Antibody Fv design against a carrier domain-containing protein from Myxococcota

The target: MDATSVNQALKGFITEKLLHGDGADLTDHTPLLEWEIVDSLAMVSLLTFVQKTFGVTIPDAEVSPRNFQSIEALQNLIVNVAQDRPEAADGDTNKGA

The starting Fv, with VH and VL each numbered sequentially: VH: EVQLVESGGGLVQPGGSLRLSCAASGFTVSDSFMHWVRQAPGKGLEWVASIWPIFGLISYADSVKGRFTISADTSKNTAYLQMNSLRAEDTAVYYCARAGRGFFDYWGQGTLVTVSS VL: DIQMTQSPSSLSASVGDRVTITCRASQSILRHLAWYQQKPGKAPKLLIYSASNLQSGVPSRFSGSRSGTDFTLTISSLQPEDFATYYCQQNFVYPRTFGQGTKVEIK

Here is the predicted structure of the unmutated complex.
Amino acid sequence: MDATSVNQALKGFITEKLLHGDGADLTDHTPLLEWEIVDSLAMVSLLTFVQKTFGVTIPDAEVSPRNFQSIEALQNLIVNVAQDRPEAADGDTNKGA
Amino acid sequence: EVQLVESGGGLVQPGGSLRLSCAASGFTVSDSFMHWVRQAPGKGLEWVASIWPIFGLISYADSVKGRFTISADTSKNTAYLQMNSLRAEDTAVYYCARAGRGFFDYWGQGTLVTVSS
Amino acid sequence: DIQMTQSPSSLSASVGDRVTITCRASQSILRHLAWYQQKPGKAPKLLIYSASNLQSGVPSRFSGSRSGTDFTLTISSLQPEDFATYYCQQNFVYPRTFGQGTKVEIK
Repeated sequence: MDATSVNQALKGFITEKLLHGDGADLTDHTPLLEWEIVDSLAMVSLLTFVQKTFGVTIPDAEVSPRNFQSIEALQNLIVNVAQDRPEAADGDTNKGA
Repeated sequence: EVQLVESGGGLVQPGGSLRLSCAASGFTVSDSFMHWVRQAPGKGLEWVASIWPIFGLISYADSVKGRFTISADTSKNTAYLQMNSLRAEDTAVYYCARAGRGFFDYWGQGTLVTVSS
Repeated sequence: DIQMTQSPSSLSASVGDRVTITCRASQSILRHLAWYQQKPGKAPKLLIYSASNLQSGVPSRFSGSRSGTDFTLTISSLQPEDFATYYCQQNFVYPRTFGQGTKVEIK
């Protein structure tokens, strides 16, 4: 799983769905929680997007301010969760980390 | 219909305590950032505190840190502001507000807190 | 903390006048600025969010714009019901901060 492609997909989703096209100033460090870009309804949409786009289900324990504070934090979480999946899950050949 | 109703204001002596309530209807308090904003008589607006109950995210203005505690009770659909060690400068109308898209789209009517000897 | 400086502090205008209120942030806040209207004895009401987006139910005579750290609220043709105090507010970082307000009085 490529961090750059995760980053681009997250920026695209956040711009289109959460900011309604108003994402010109969105960066890797944009404070998603402080600016309330991600609220309770947005969280459901975001997690659904992550699952559908990357095949990644974020564990409930990882749904935290630390991990959702920025695009960079969320990108790193997605990459880390994808790499920690059991190798025998469904023929997944991911040998990362 | 979204509504916010504050209560619990009144007259209190310096050093005293008061708990404000913000009863919400038309939405679930735990699903939103809830804020308290105050306005001293004849003065401007000052943000006081915020909570996003699902994550337990809480922030305070420096002027109230250590003295005020924001909380929410999901079963009563109500946000609270516990105010301790009150000072004369805490005298204000206290509004609760819901944040939508990061901005305060719904406000209560306010409740007056007067801190006076 | 981000300081929000409004000008003017007050103004008087006639019905039909174009009114402009400015708000300057002490550092970049991107588009994370709202405008509120407050009438005497009432809670504030959101007019403009994200610098230039009109909140639902707000008359189209209200508009917002941004140039760098300078933000402008414009009322294109002042109406009697627009007598109020107007506040800008940033939501870029905590603490959330407001401008000191601009009181608009109808002559």

Every structure and binding effect here is computed, so however plausible it looks, it is a prediction and not a measurement.

1. We begin with two edits, VL Leu30 to Thr and VL Ser50 to Gly. The starting design has no reliable placement on the target, so we cannot say what either residue touches. Built from that start, the variant is predicted to be the weaker binder. Its placement is also uncertain, and we cannot divide the blame between the edits.

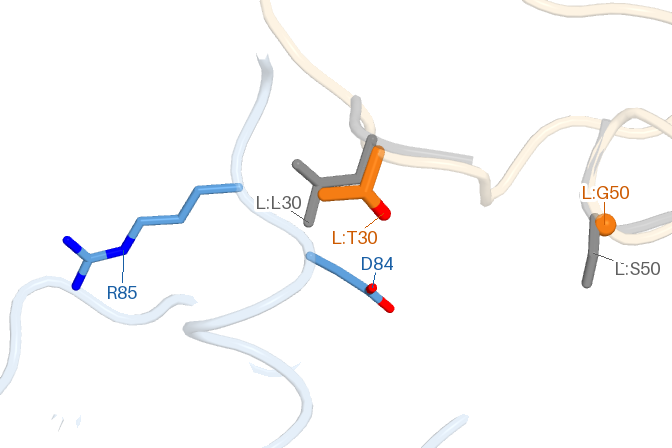
VL Leu30 to Thr and Ser50 to Gly, with the old binder laid onto the new pose, showing old side chains in gray, new ones in orange and the target's Asp84 and Arg85 in blue. The close-ups each come from a single predicted structure, whose polar contacts are dashed; the text follows the consensus of the predictions, so the two can differ.

2. Now take VH Ala99 to Leu in CDR-H3 together with VL Phe92 to Ser in CDR-L3, neither with known partners. With this pair, predicted affinity falls. One side chain grows and the other loses its ring, but without a dependable pose we cannot tell which matters.

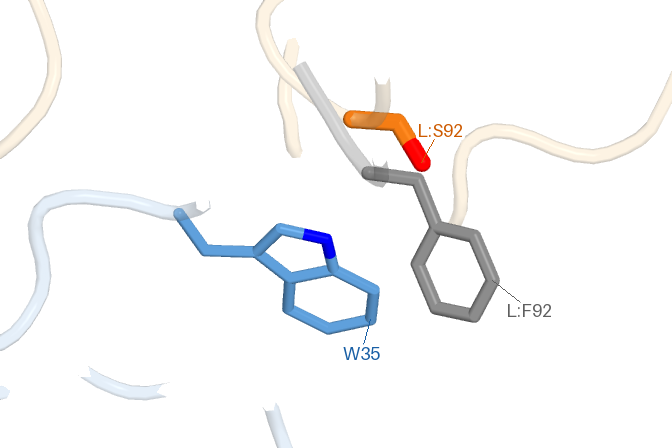
VL Phe92 to Ser, with the target's Trp35.

3. Next is VL Arg96 to Thr, in CDR-L3, where we cannot yet assign contacts. With this edit, the binder is expected to hold the target less firmly. The pose stays unresolved, though losing a positive charge could hurt against a target this acidic.

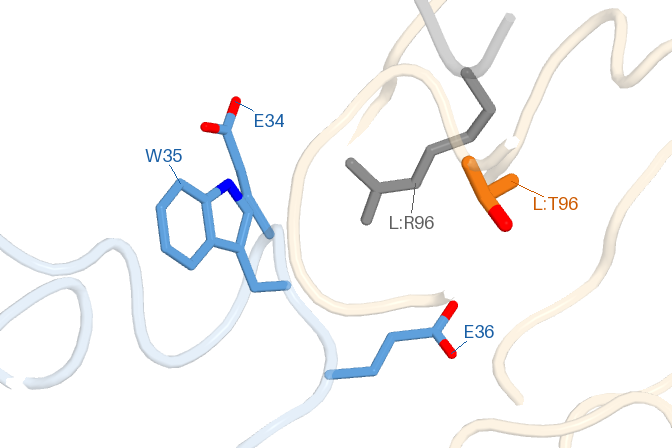
VL Arg96 to Thr, with the target's Glu34, Trp35 and Glu36.

4. In CDR-L1 we have VL Arg31 to Tyr, again with no established contacts. The mutant is predicted to bind less tightly than the running best, still the starting design. A charge gives way to an aromatic ring, but no trustworthy pose emerges to explain the result.

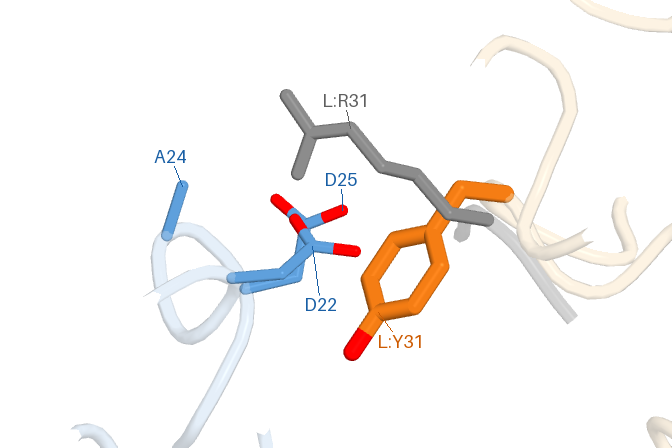
VL Arg31 to Tyr, with the target's Asp22, Ala24 and Asp25.

5. The same unplaced residue changes another way, VL Arg31 to Leu. In predicted binding, this variant underperforms the running best. Its position is uncertain too, but both replacements remove the charge, which hints that the charge is useful.

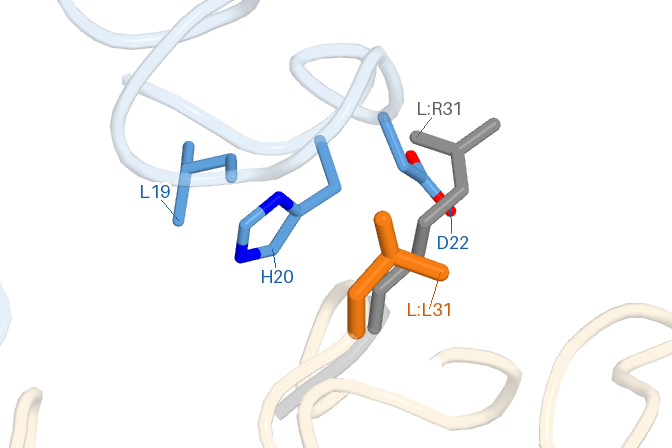
VL Arg31 to Leu, with the old binder laid onto the new pose and the target's Leu19, His20 and Asp22.

6. Back in CDR-L3, consider VL Tyr94 to Asn, whose partners are likewise unknown. Made from the running best, this variant is modelled as the weaker binder. The side chain is shorter, but we have no credible interface to tell us why that would matter.

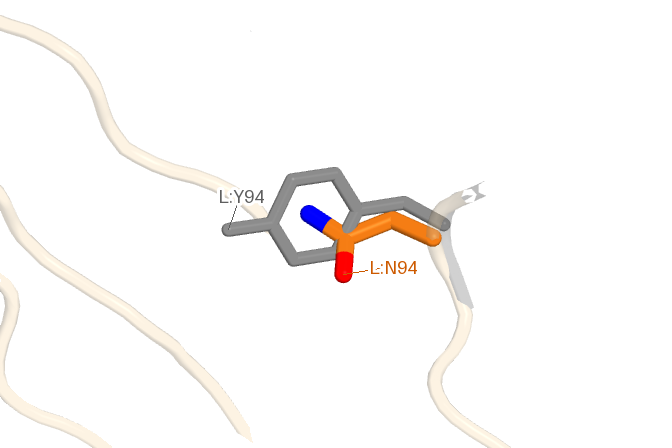
VL Tyr94 to Asn, with the old binder laid onto the new pose and no target residue close enough to draw.

7. We move to CDR-H1 for VH Phe33 to Tyr, where the old ring has no assignable contacts. With this edit, predicted affinity rises, and the variant becomes the running best. Now we have a credible pose. Tyr33 lies against the target's Glu36, Val38 and Asp39 and hydrogen-bonds to the backbone of its Leu33 and Val38. The added hydroxyl probably anchors the ring to this loop.

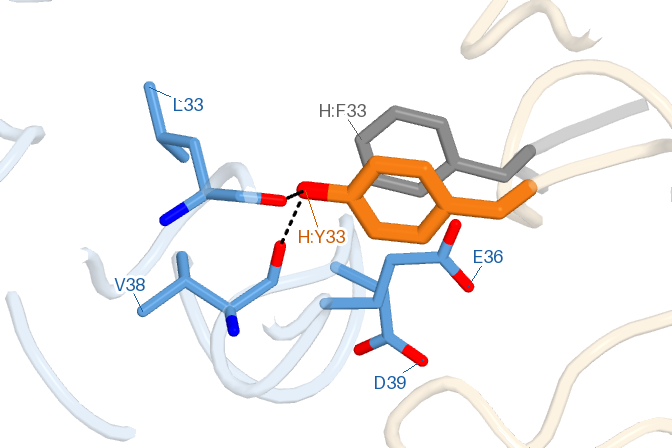
VH Phe33 to Tyr, with the target's Leu33, Glu36, Val38 and Asp39.

8. Our next edit is VL Arg96 to Pro. In the running best, this arginine forms a salt bridge with the target's Glu36 and a hydrogen bond to its Glu34 backbone. With proline, the binder is predicted to hold the target far less firmly. The pose becomes unreliable again. Proline can make neither interaction, and it may also distort CDR-L3.

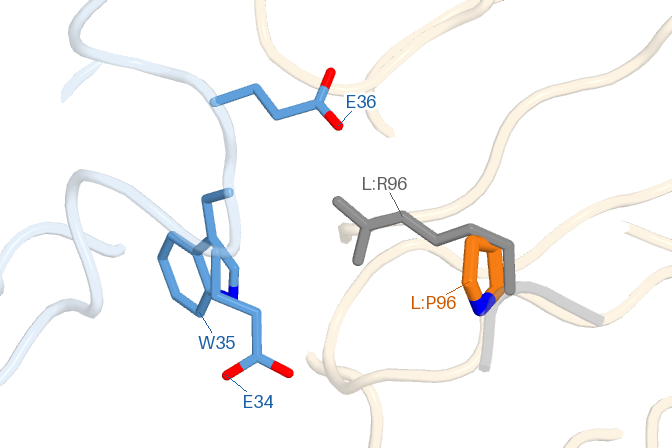
VL Arg96 to Pro, with the variant laid onto the earlier design's pose and the target's Glu34, Trp35 and Glu36.

9. Here VH Leu57 to Arg comes with VH Arg101 to Asn. Leu57, in CDR-H2, rests on the target's Leu33 and Pro65, while Arg101, in CDR-H3, only grazes its Leu18, Leu19, His20, Trp35 and Glu36. The mutant is expected to bind far less tightly than the running best. It has no dependable pose. A charge on a nonpolar patch could be costly, but so could shortening Arg101, and we cannot separate the two.

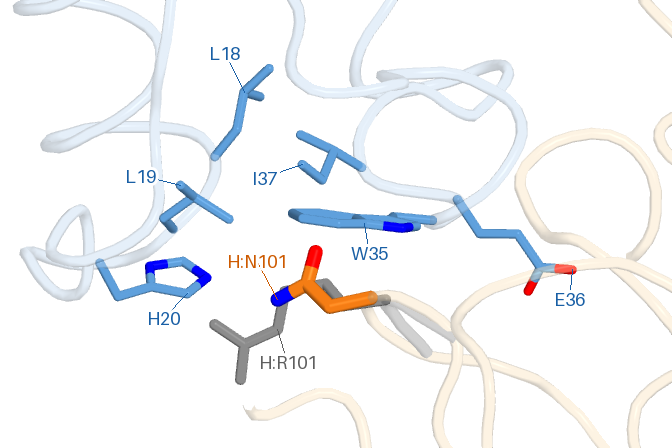
VH Arg101 to Asn, with the target's Leu18, Leu19, His20, Trp35, Glu36 and Ile37.

10. Another pair is VH Asp31 to Asn and VH Trp52 to Tyr. Asp31 touches the target's Ser40 and shares a backbone-to-backbone hydrogen bond with it. Trp52 covers the target's Val38, Asp39 and Ser40, hydrogen-bonding to the serine. In the prediction, this variant outperforms the running best, so both edits carry forward. Asn31 still touches Ser40, without the backbone bond, and Tyr52 sits on Val38 and Asp39 and bonds to the Val38 backbone. VH Tyr33 loses its packing against Val38, and VH Gly102 its bond to the target's Glu36. Removing a negative charge near Asp39 may help, as may the smaller ring, but neither edit is tested alone.

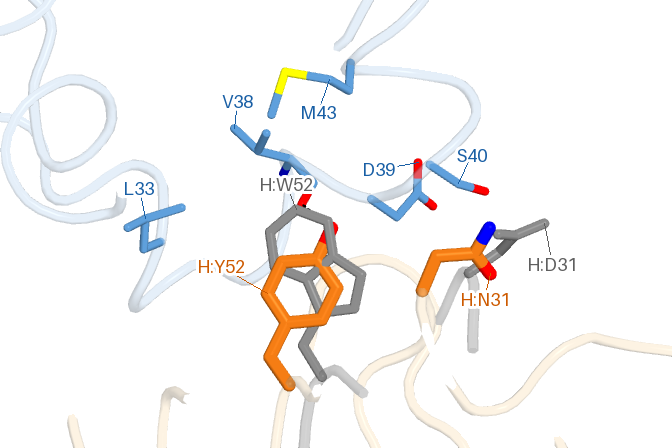
VH Trp52 to Tyr and Asp31 to Asn, with the target's Leu33, Val38, Asp39, Ser40 and Met43.

11. We return to VL Arg31 to Tyr, now that the arginine makes salt bridges with the target's Asp22 and Asp25. Built from the running best, the variant is predicted to be the weaker binder. Tyrosine bonds to the Asp22 backbone and leans on Asp25, and VH Tyr33 regains the target's Val38. These neutral contacts apparently cannot replace charge pairing, which fits the earlier tyrosine and leucine results.

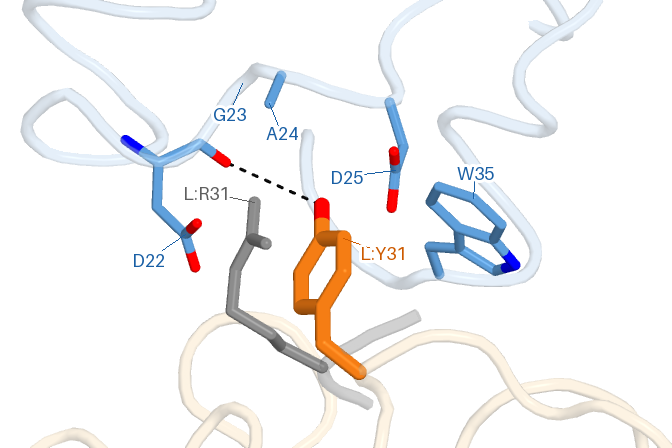
VL Arg31 to Tyr, with the target's Asp22, Gly23, Ala24, Asp25 and Trp35.

12. Next door is VL His32 to Arg, where the histidine lies against the target's Trp35. With this edit, predicted affinity increases greatly, giving us a new running best. Arginine keeps that packing and adds a hydrogen bond to the Trp35 backbone, so its reach and charge probably suit this acidic loop. Elsewhere, the VL Arg31 backbone bonds to the target's Asp25, and VH Tyr52 leaves the target's Val38 to bond with Ser40. VH Tyr33 packs against Val38 but gives up its bond to the target's Leu33. Some of the gain may come from this resettling.

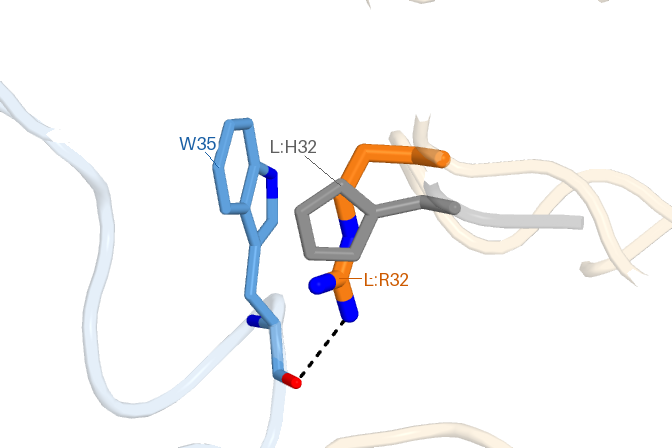
VL His32 to Arg, with the target's Trp35.

13. Consider VH Asn31 to Thr. The asparagine now both touches the target's Ser40 and bonds to it backbone to backbone. With threonine, the binder is expected to hold the target less firmly. Both contacts survive, but VH Tyr52 trades its hydrogen bonds with Ser40 for one to the target's Val38 backbone. The cost may therefore be indirect, with the branched side chain disturbing the arrangement around Ser40.

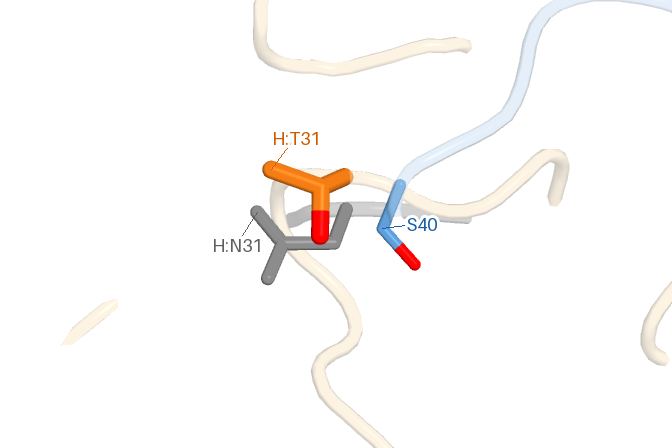
VH Asn31 to Thr, with the target's Ser40.

14. Now take VL Arg96 to Trp, where arginine still pairs with the target's Glu36 and bonds to its Glu34 backbone. The mutant is predicted to bind less tightly than the running best. Tryptophan merely rests against Glu36, and VL Tyr94 loses its bond to that glutamate. Restored bonds from VH Tyr33 to the target's Leu33 and from VH Gly102 to Glu36 do not compensate. Threonine, proline and tryptophan all lack the positive charge, which is probably what this site needs.

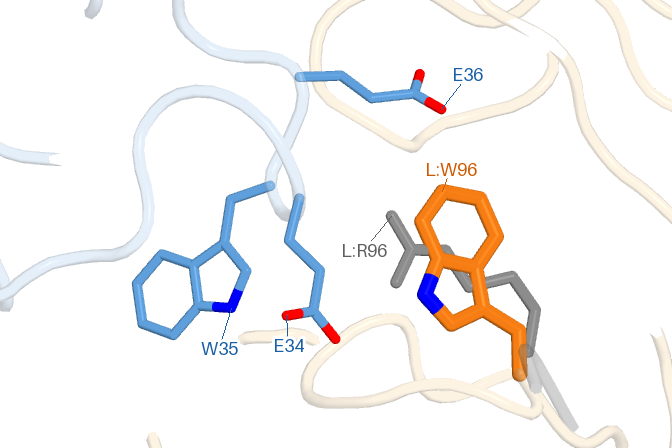
VL Arg96 to Trp, with the target's Glu34, Trp35 and Glu36.

15. In CDR-H2 we have VH Ile54 to Phe, where the isoleucine only brushes the target's Ser40. The variant's computed binding surpasses that of the running best, and the edit stays. Phenylalanine settles against the target's Met43, on a helix. The larger side chain likely reaches nonpolar surface that isoleucine misses.

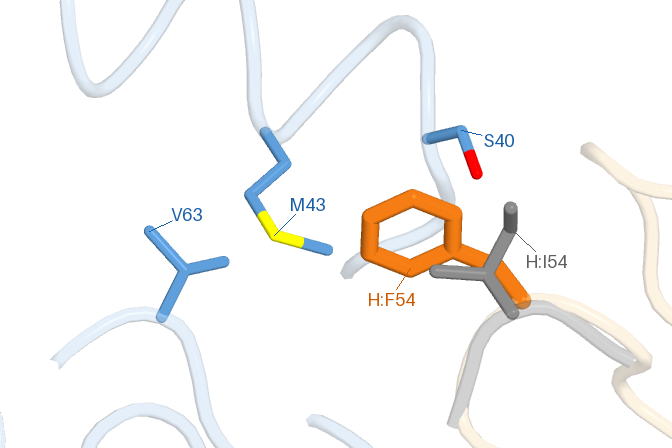
VH Ile54 to Phe, with the target's Ser40, Met43 and Val63.

16. Next comes VH Tyr33 to Asn. The tyrosine lies along the target's Glu36, Val38 and Asp39 and bonds to the Val38 backbone. Made from the running best, this variant is modelled as the weaker binder. Asparagine reaches only Glu36, and VH Tyr52 loses a bond to the target's Ser40. VH Phe54 shifts from the target's Met43 to Val63, and VH Phe55 picks up the target's Phe68. Since phenylalanine also trails tyrosine at VH 33, the site seems to need both ring and hydroxyl.

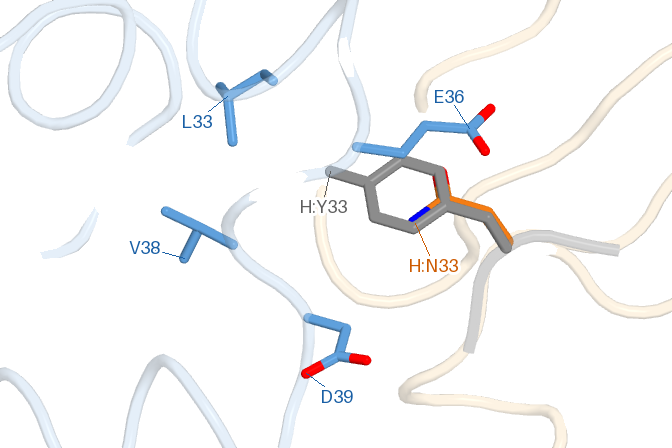
VH Tyr33 to Asn, with the target's Leu33, Glu36, Val38 and Asp39.

17. In CDR-H3 we have VH Gly102 to Arg, where the glycine just skims the target's Trp35 and Glu36. With this edit, predicted affinity stays about the same, and the running best stands. The arginine finds no lasting partner. VH Arg101 moves from the target's Leu19 to Leu18, and VH Tyr33 regains its bond to the target's Leu33, while VH Asn31 and VL Ser50 lose bonds to the target's Ser40 and Asp22, respectively. These shifts seem to cancel.

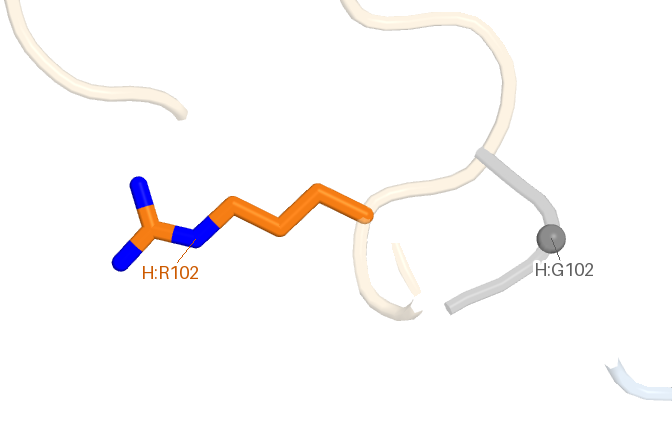
VH Gly102 to Arg, with the old binder laid onto the new pose and no target residue close enough to draw.

Our best design overall is variant 15, which carries VH Asp31 to Asn, Phe33 to Tyr, Trp52 to Tyr and Ile54 to Phe, plus VL His32 to Arg. It has a confidently modelled interface and is predicted to bind far better than the start.

Its sequence: VH: EVQLVESGGGLVQPGGSLRLSCAASGFTVSNSYMHWVRQAPGKGLEWVASIYPFFGLISYADSVKGRFTISADTSKNTAYLQMNSLRAEDTAVYYCARAGRGFFDYWGQGTLVTVSS VL: DIQMTQSPSSLSASVGDRVTITCRASQSILRRLAWYQQKPGKAPKLLIYSASNLQSGVPSRFSGSRSGTDFTLTISSLQPEDFATYYCQQNFVYPRTFGQGTKVEIK

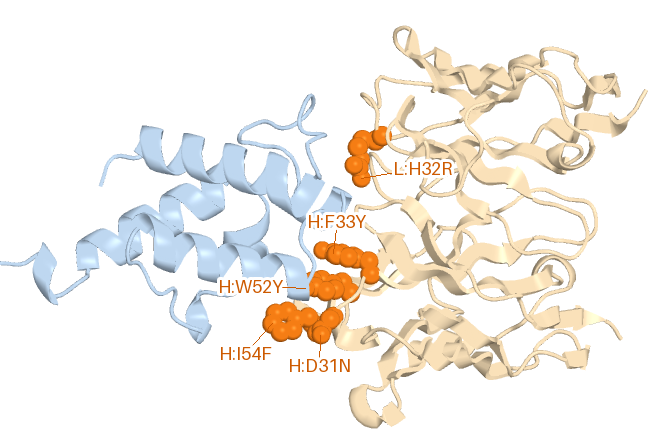
The whole final complex, with the target in pale blue, the binder in pale orange and the side chains that differ from the start as orange spheres.

So what does this target want? On the VL side, the predictions favor arginines with definite partners: Arg31 at the target's Asp22 and Asp25, Arg32 at its Trp35, and Arg96 at its Glu34 and Glu36. VL Leu30, Phe92 and Tyr94 pack around these sites, while VL Ser50 and Asn53 bond to the target's Asp22 and VH His35 to its Glu36.

On the VH side, they favor Tyr33, with both ring and hydroxyl, along the target's Glu36 to Asp39 loop. Asn31 and Tyr52, favored as a pair, hydrogen-bond to the target's Ser40. Nonpolar VH Phe54, Phe55 and Leu57 cover the patch around the target's Leu33, Met43 and Pro65, and VH Arg101 rests on its Leu19 and His20. Several of these supporting residues are never varied alone, so their roles rest mainly on the modelled contacts.

The predictions argue against neutral residues at VL 31 or 96, especially proline at 96, against a short side chain at VH 33 or threonine at VH 31, and against combining arginine at VH 57 with asparagine at VH 101. An extra positive charge that finds no partner, as at VH 102, brings no predicted gain.